User: Which surface does this 92-residue minibinder cover on its target, the [ribosomal protein bS18]-alanine N-acetyltransferase from Peptoniphilus?

Target: MEARVRRAEAKDIPTIMSLEYENFDEPWSYETILLEMAKGSNITLVIENQKVFGYMLVIMMYEEFHIGSICIDENYRNLGYGEKLLKSFFDITDSFGYDTTLEVRYDNYSAIKLYEKLGFEKSGIRKNYYKHGKDAIIMWRKNVNTGN

Starting binder: MARLELEVGDKTVTVEVESEGDEPAPFVLLSDPEAGEQALRGALEELGESEEDRAEFHDALAEEGDEFAEEHPELFEEARKKKKEWFRKHPR

Structure prediction before any mutation:
């Protein structure tokens, strides 16, 4: 059976929280996830095969999309599912005309490599952005329908 | 405190949002993640833990956000700008 990407539903939030807890120093609460999912301009996707094992939450900031979270269960990593989530998001949104941005830890080489594969480019650094003085790399993907 | 009342099934649930002036509740919910989290915690305590009720709450909240964006497009835009600044200052 192949993994499926779909819009997240409120029932998915406990699983999303488990993924947040495993992947972030500052995980989002149930309340924050629910609130962001309720905003009609935001896009929250889950990936599942019998169970949800990954998600992505994208916030529409003023003039661009910001990937707020993208997480895959550790037992499902490095199997192309992060790529599948990102491609599904862009399949939905590339006609909208907005650029997309994210921050990533400077030393998350596998994530950076994935983002570059999907058209993100490094654009800057926020020094000491994460806990323990870790830098964030700012990355941008220009929308293919507006900036080519 | 700003207040937003939502119809969830046969219930009316109150979302009380701490605000620094006359900012309407939808504006604060869109622009201030900490105030929004606090407000939803209170509302969900009132609503309970039913999965169906929480899904209906989500839909009602989304409808209020859409109405706010339609009725107050300049405030909606301002809220999203403030949210962007908040995210830049609050790393994960």
């Amino acid at each position: 059976m192949e993994a499926r990407v779909r819009r997240a539903e409120a029932k998915d939030i406990p699983t999303i929280m488990s993924l947040e807890y495993e992947n972030f120093d500052e995980p989002w609460s149930y309340e924050t996830i629910l609130l962001e999912m309720a905003k009609g301009s935001n896009i929250t996707l889950v990936i599942e095969n019998q169970k949800v094992f990954g998600y992505m939450l994208v916030i529409m900031m003023y003039e661009e999309f910001h990937i707020g979270s993208i997480c895959i269960d550790e037992n499902y990593r490095n199997l192309g599912y992060g790529e599948k989530l990102l491609k599904s998001f862009f399949d939905i949104t590339d006609s909208f005309g907005y650029d997309t941005t994210l921050e990533v830890r400077y030393d998350n080489y596998s994530a950076i490599k994935l983002y570059e594969k999907l058209g993100f480019e490094k654009s800057g650094i926020r020094k000491n952005y994460y806990k323990h003085g870790k830098d964030a790399i700012i990355m941008w993907r220009k929308n293919v329908n507006t900036g080519n | 405190m700003a207040r937003l009342e939502l119809e969830v099934g046969d219930k009316t649930v109150t979302v009380e949002v701490e605000s620094e002036g006359d900012e309407p509740a939808p504006f604060v919910l869109l622009s201030d993640p900490e105030a929004g989290e606090q407000a939803l915690r209170g509302a969900l305590e009132e609503l309970g833990e039913s999965e169906e009720d929480r899904a209906e709450f989500h839909d009602a909240l989304a409808e209020e956000g859409d109405e706010f964006a339609e009725e107050h497009p300049e405030l909606f835009e301002e809220a999203r700008k403030k949210k962007k600044e908040w995210f830049r200052k609050h790393p994960r």

Model: It covers an exposed helix and a neighbouring patch of strands and loops. The binder's first three helices gather around the target's Tyr30 to Lys39, while its fourth helix and tail reach the target's Trp28, Ile59, Met61 and Tyr62. All structures and binding outcomes here are computer predictions, with nothing measured.

User: True or false: the binder swap Arg88Ile would improve on the start.

Model: False, the two are predicted to tie. In the fourth helix, isoleucine removes a positive charge near the target's Arg126, and its backbone hydrogen bonds to the target's Tyr129. The binder's Arg80 loses contact with the target's Tyr62, which may offset any benefit. The start remains the running best.

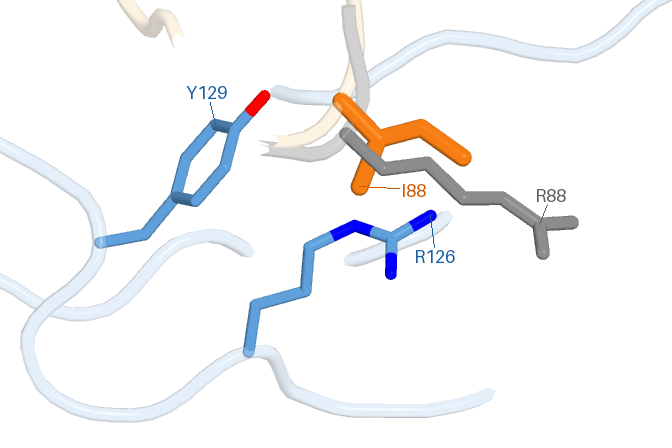
Arg88Ile beside target Arg126 and Tyr129, with the old side chain gray, the new one orange and target residues blue. Here and below, any dashes link polar atoms that lie close in one sampled model; some don't hold up in repeat predictions, and the text doesn't count them.

User: Does the Leu40Glu/Lys81Asn mutant gain or lose affinity?

Model: It loses a great deal of predicted affinity and is dropped. Leu40, in the second helix, lies against the target's Glu31, Leu34 and Leu35, and Lys81, in the fourth, against its Tyr62. The mutant cannot be placed reliably. A carboxylate beside an acid and two leucines is plausibly costly, but either swap could be responsible.

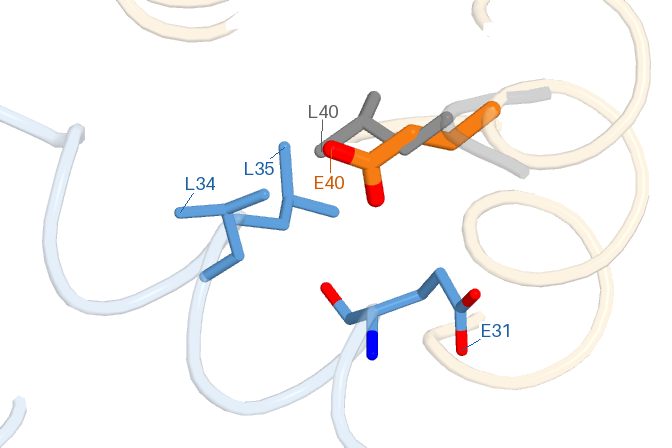
Leu40Glu with target Glu31, Leu34 and Leu35.

User: Does Leu40Val bind more tightly than the running best?

Model: Yes, it is predicted to bind more tightly, and it becomes the running best. Valine keeps the contacts with the target's Glu31 and Leu35 but no longer reaches Leu34, and the binder's Arg80 leaves the target's Tyr62. A smaller hydrophobic side chain may let the helices sit together more comfortably, though the contacts alone don't explain the gain.

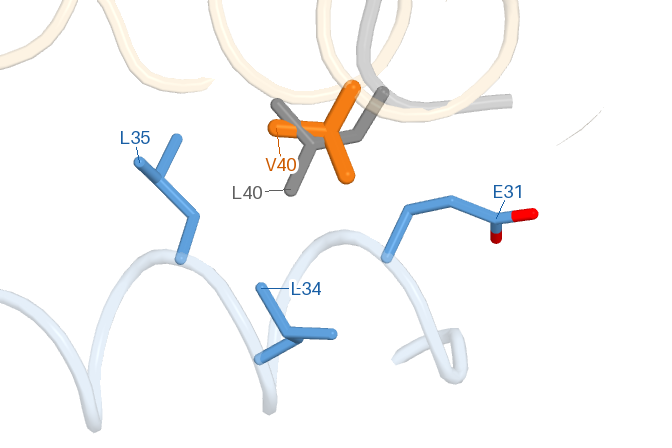
Leu40Val with target Glu31, Leu34 and Leu35.

User: What affinity change is expected for Leu61Met?

Model: None to speak of is expected, so leucine stays. From the third helix it rests on the target's Leu35 and Ala38, which methionine only grazes. A flexible side chain of similar size seems tolerated despite the lighter contact.

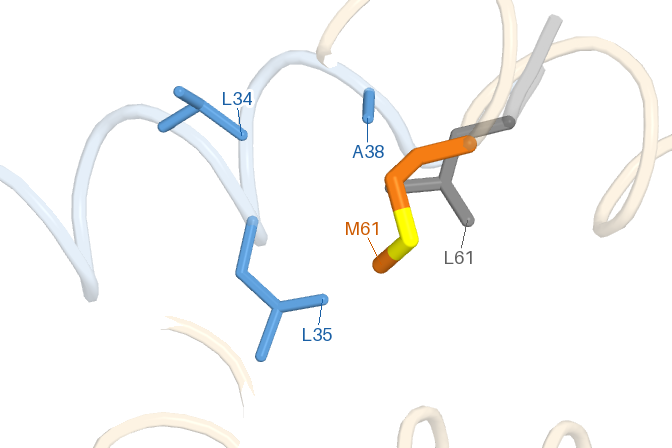
Leu61Met with target Leu34, Leu35 and Ala38.

User: True or false: Arg41Lys/Glu77Ala would outperform the running best.

Model: False, the prediction is a tie, and neither swap is kept. In the second helix, Lys41 still touches the target's Glu31 but lacks arginine's salt bridge to it. In the fourth, Ala77 meets the target's Tyr62 as glutamate does. The salt bridge appears dispensable, at least in this pairing.

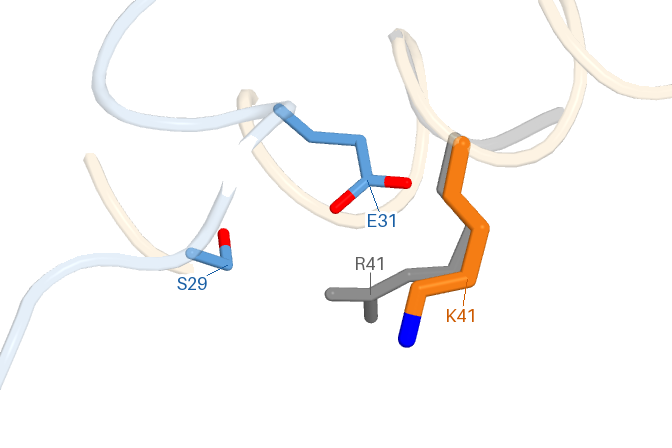
Arg41Lys with target Ser29 and Glu31.

User: Tell me whether Phe57Trp gains or loses affinity.

Model: It loses affinity in the prediction, so phenylalanine stays. Either ring reaches from the third helix to the target's Leu34. With tryptophan, the binder's Leu44 and His58 pick up interactions with that leucine, while its Arg54 comes away from the target's Tyr30. The larger ring may be nudging its neighbours into a poorer fit.

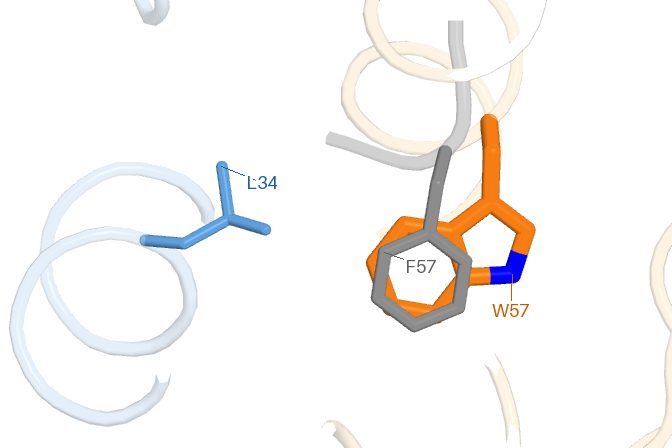
Phe57Trp with target Leu34.

User: Does Phe87Trp bind the target more tightly?

Model: Yes, modelled binding is tighter, and this mutant is the new running best. In the fourth helix, tryptophan keeps phenylalanine's contacts with the target's Trp28, Ile59 and Met61, and adds packing and a hydrogen bond with its His66. The broader ring and its NH donor probably suit this patch. The binder's Arg80 and Pro91 also settle against the target's Tyr62 and Arg126, respectively.

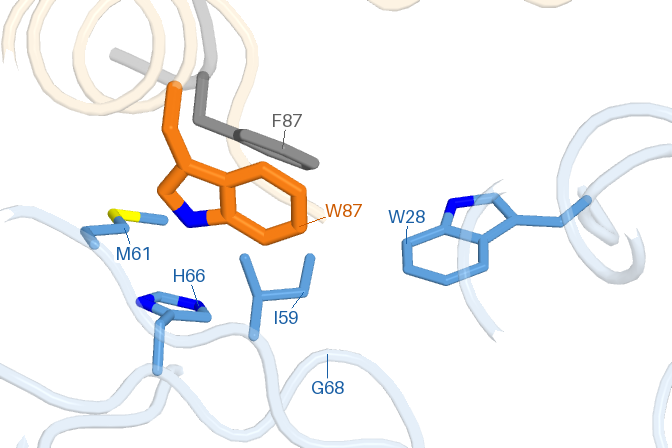
Phe87Trp with target Trp28, Ile59, Met61, His66 and Gly68.

User: What is the expected affinity change for Leu30Trp/Trp87Ser?

Model: Essentially none is predicted, and the running best stands. In the first helix, Trp30 leans on the target's Lys39 as leucine does. Ser87 gives up the whole tryptophan patch and just brushes the target's Tyr129, while the binder's Arg80 gains contact with the target's Met61. The contacts don't explain why so much lost packing costs so little, and compensation by Trp30 is untested.

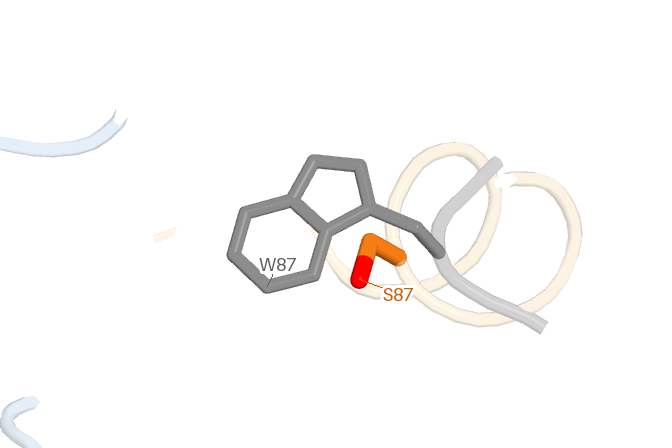
Trp87Ser, with the old binder laid onto the new pose and no target residue close enough to draw.

User: True or false: Gly65Leu would beat the running best.

Model: False, their computed binding is about equal, so the swap is not adopted. Glycine in the third helix has no lasting contact, whereas leucine reaches the target's Ala38. The binder's Lys83 also meets the target's Met61, but the binder's Arg88 loses a salt bridge to the target's Glu64. These changes may cancel.

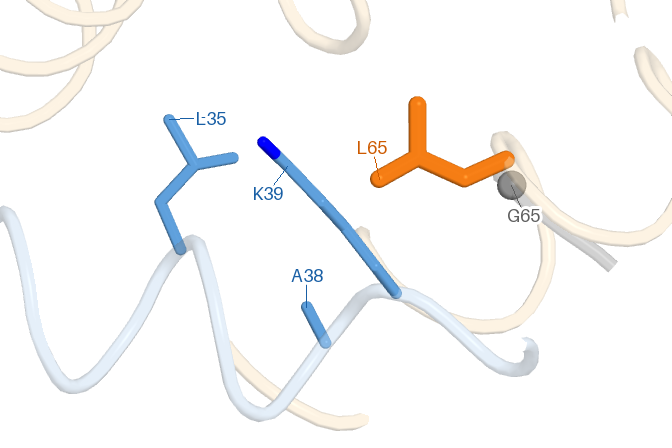
Gly65Leu with target Leu35, Ala38 and Lys39.

User: Does His58Leu/Ala62Ser gain or lose affinity?

Model: Neither; predicted affinity is unchanged, and both third-helix swaps are left behind. Leu58 covers the target's Ala10, Leu34, Met37 and Ala38 just as histidine does, but cannot hydrogen bond to the Ala38 backbone. Ser62 keeps alanine's contact with that residue and supplies such a bond, perhaps making up the difference.

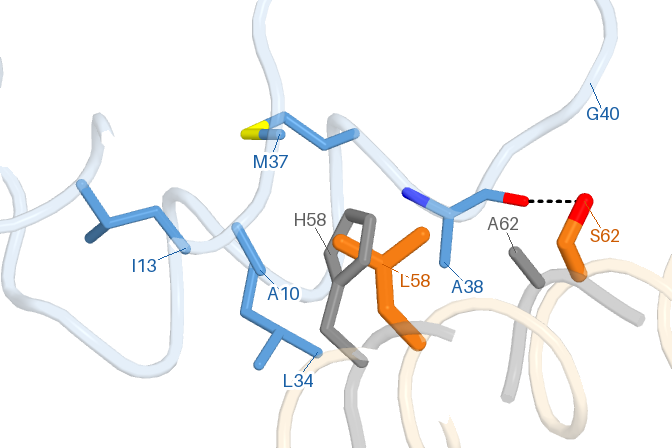
His58Leu/Ala62Ser with target Ala10, Ile13, Leu34, Met37, Ala38 and Gly40.

User: Would Leu44Tyr bind more tightly than the running best?

Model: No, it is predicted to bind far less tightly, so leucine stays. Leu44 sits in the second helix against the target's Tyr30. With tyrosine there is no dependable model of the complex, so its contacts are unknown. A long, rigid ring with a polar tip may simply not fit here.

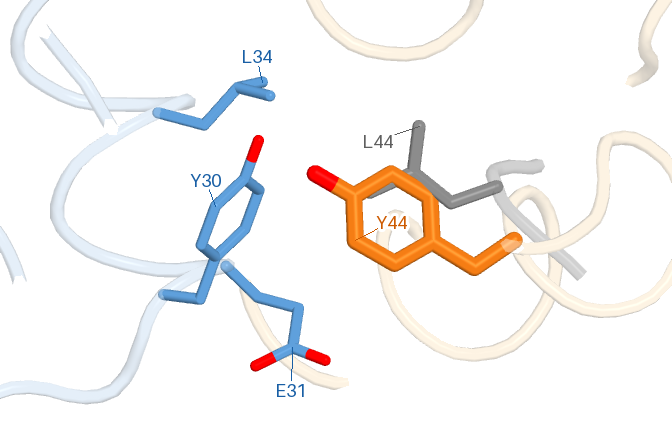
Leu44Tyr with target Tyr30, Glu31 and Leu34.

User: What change in affinity is expected from Gly65Leu/Arg80Gln?

Model: An increase is expected, and both swaps enter the running best. Leu65 again adds contact with the target's Ala38. In the fourth helix, Gln80 keeps arginine's packing on the target's Tyr62 and hydrogen bonds to the backbone of its Met60. The binder's Lys83 bonds to that backbone too, giving up a salt bridge with the target's Glu36. Since Gly65Leu alone ties, the gain seems to need glutamine, either by itself or together with the leucine.

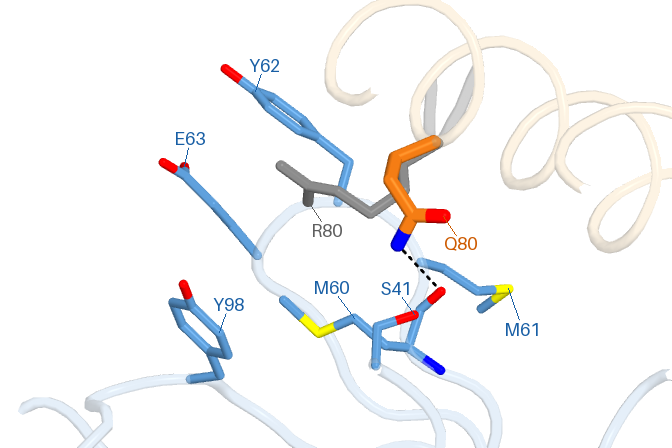
Arg80Gln with target Ser41, Met60, Met61, Tyr62, Glu63 and Tyr98.

User: True or false: Ala62Tyr would outperform this running best.

Model: False, they come out level in the prediction, and alanine is retained. Tyrosine keeps the contact with the target's Ala38 and extends to its Gly40, while the binder's His58 gains a hydrogen bond to the backbone of the target's Met37. There seems to be room for a ring here, but no reward.

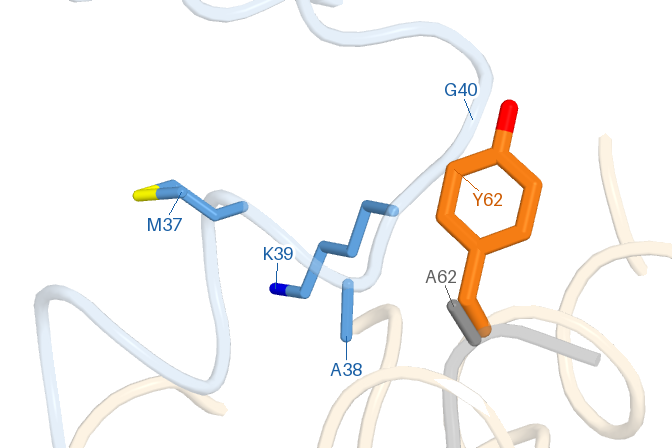
Ala62Tyr with target Met37, Ala38, Lys39 and Gly40.

User: Tell me whether Ala62Met/Lys84Phe gains or loses affinity.

Model: It loses computed affinity and is set aside. Met62 touches the target's Ala38 as alanine does. In the fourth helix, Phe84 stays on the target's Met61 and reaches its His66, but forfeits lysine's salt bridge to its Glu64. The binder's Leu29 also lets go of the target's Leu35 and Lys39. Since binder position 62 accepts serine and tyrosine in other mutants, Lys84Phe is the likelier cause, though it is not tested alone.

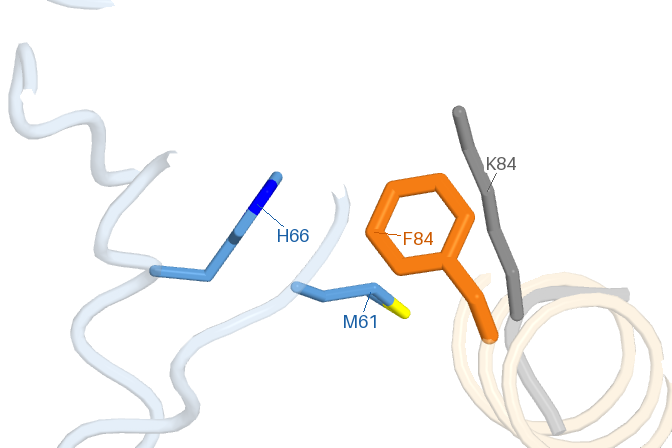
Lys84Phe with target Met61 and His66, the old binder laid onto the new pose.

User: Does Glu77Gln bind more tightly?

Model: No, it is modelled to bind just as tightly, so glutamate stays. Glutamine still lies against the target's Tyr62 but drops the hydrogen bond to it. Together with the earlier mutant carrying alanine here, this suggests that the negative charge matters little.

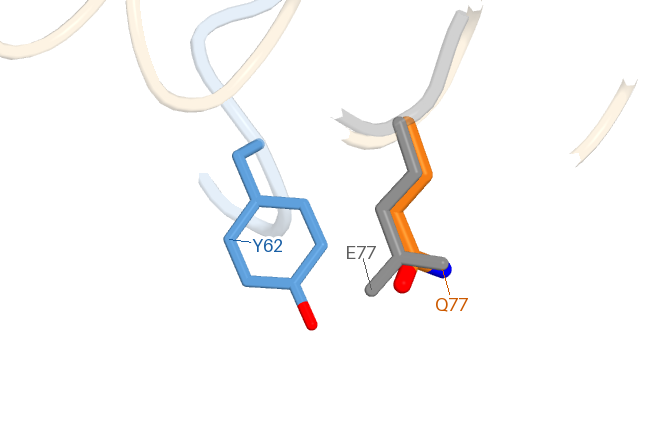
Glu77Gln with target Tyr62.

User: What is the expected affinity change for Leu61Tyr?

Model: A large decrease is predicted, and leucine is kept. In the running best, Leu61 touches the target's Ala38. Tyrosine touches its Leu35 as well, but the binder's Leu29 loses its hold on the target's Leu35 and Lys39, and the binder's His58 loses its bond to the Ala38 backbone. New hydrogen bonds to the target's Thr32 and Ser41 don't rescue it. As methionine is tolerated here, the rigid ring may be crowding out its neighbours.

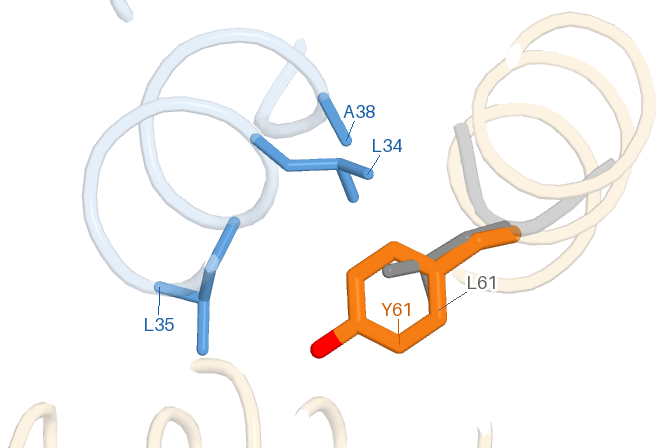
Leu61Tyr with target Leu34, Leu35 and Ala38.

User: True or false: Glu37Val/Phe76Tyr would bind better than the running best.

Model: False, a tie is expected, and neither swap carries forward. In the second helix, Val37 removes a negative charge near the target's Glu31 and rests on that residue and Thr32, but sacrifices a hydrogen bond to the target's Ser29. In the fourth, Tyr76 hydrogen bonds to the target's Ser41, which phenylalanine only skims. The binder's Gln80 loses its bond to the target's Met60, so gains and losses may balance.

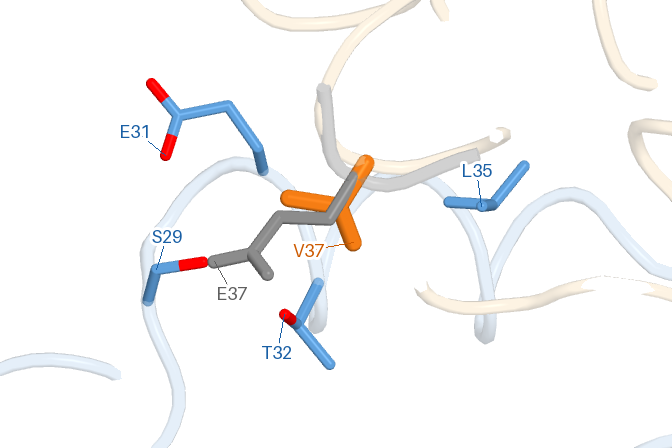
Glu37Val with target Ser29, Glu31, Thr32 and Leu35.

User: Does Ser19Asn gain or lose affinity?

Model: Neither; the predicted affinity holds steady, and serine stays. This binder loop position makes no persistent contact with the target in either form, so exchanging small polar side chains probably goes unnoticed at the interface.

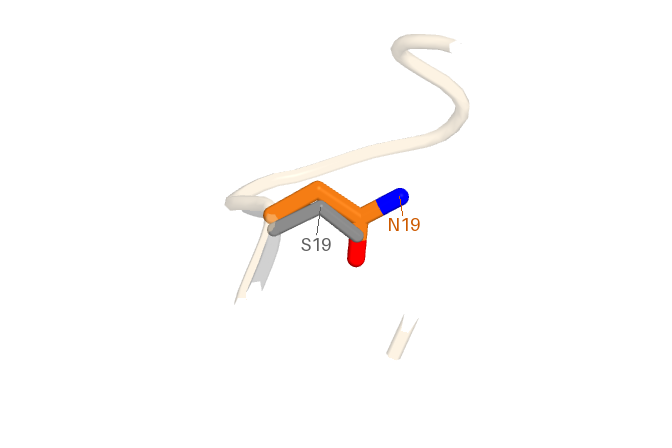
Ser19Asn, with no target residue near enough to draw.

User: Which design comes out best overall?

Model: The one carrying Leu40Val/Gly65Leu/Arg80Gln/Phe87Trp. It is predicted to bind far better than the start, and its interface is modelled with confidence.

Its sequence is: MARLELEVGDKTVTVEVESEGDEPAPFVLLSDPEAGEQAVRGALEELGESEEDRAEFHDALAEELDEFAEEHPELFEEAQKKKKEWWRKHPR

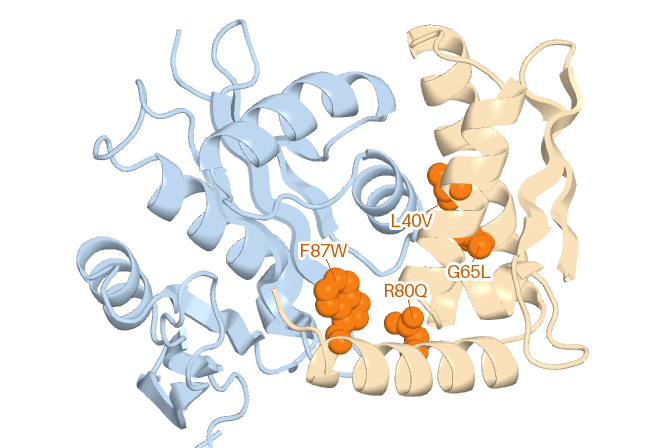
The whole final complex, with the target pale blue, the binder pale orange and side chains that differ from the start as orange spheres.

User: What does this target want from a binder?

Model: Along the target's helix from Tyr30 to Ala38, the predictions favor hydrophobic side chains of restrained size: valine at binder position 40, leucine at 44, phenylalanine at 57, and leucine or methionine at 61.

On the neighbouring patch, they favor tryptophan over phenylalanine at binder position 87, against the target's Trp28, Ile59 and Met61. Its bond to the target's His66 is absent from the final model, however, and the tie with Leu30Trp/Trp87Ser suggests the ring is not indispensable. They also favor the binder's Gln80, bonding to the target's Met60 backbone, in combination with Leu65, and probably a positive Lys84 facing the target's Glu64. Binder positions 19, 62 and 77 look permissive.

The predictions argue most strongly against tyrosine at binder positions 44 and 61 and against Leu40Glu/Lys81Asn, and also against tryptophan at 57 and Ala62Met/Lys84Phe. Extra contacts alone don't ensure better predicted binding, so avoid adding bulk where the binder already sits close to the target's helix.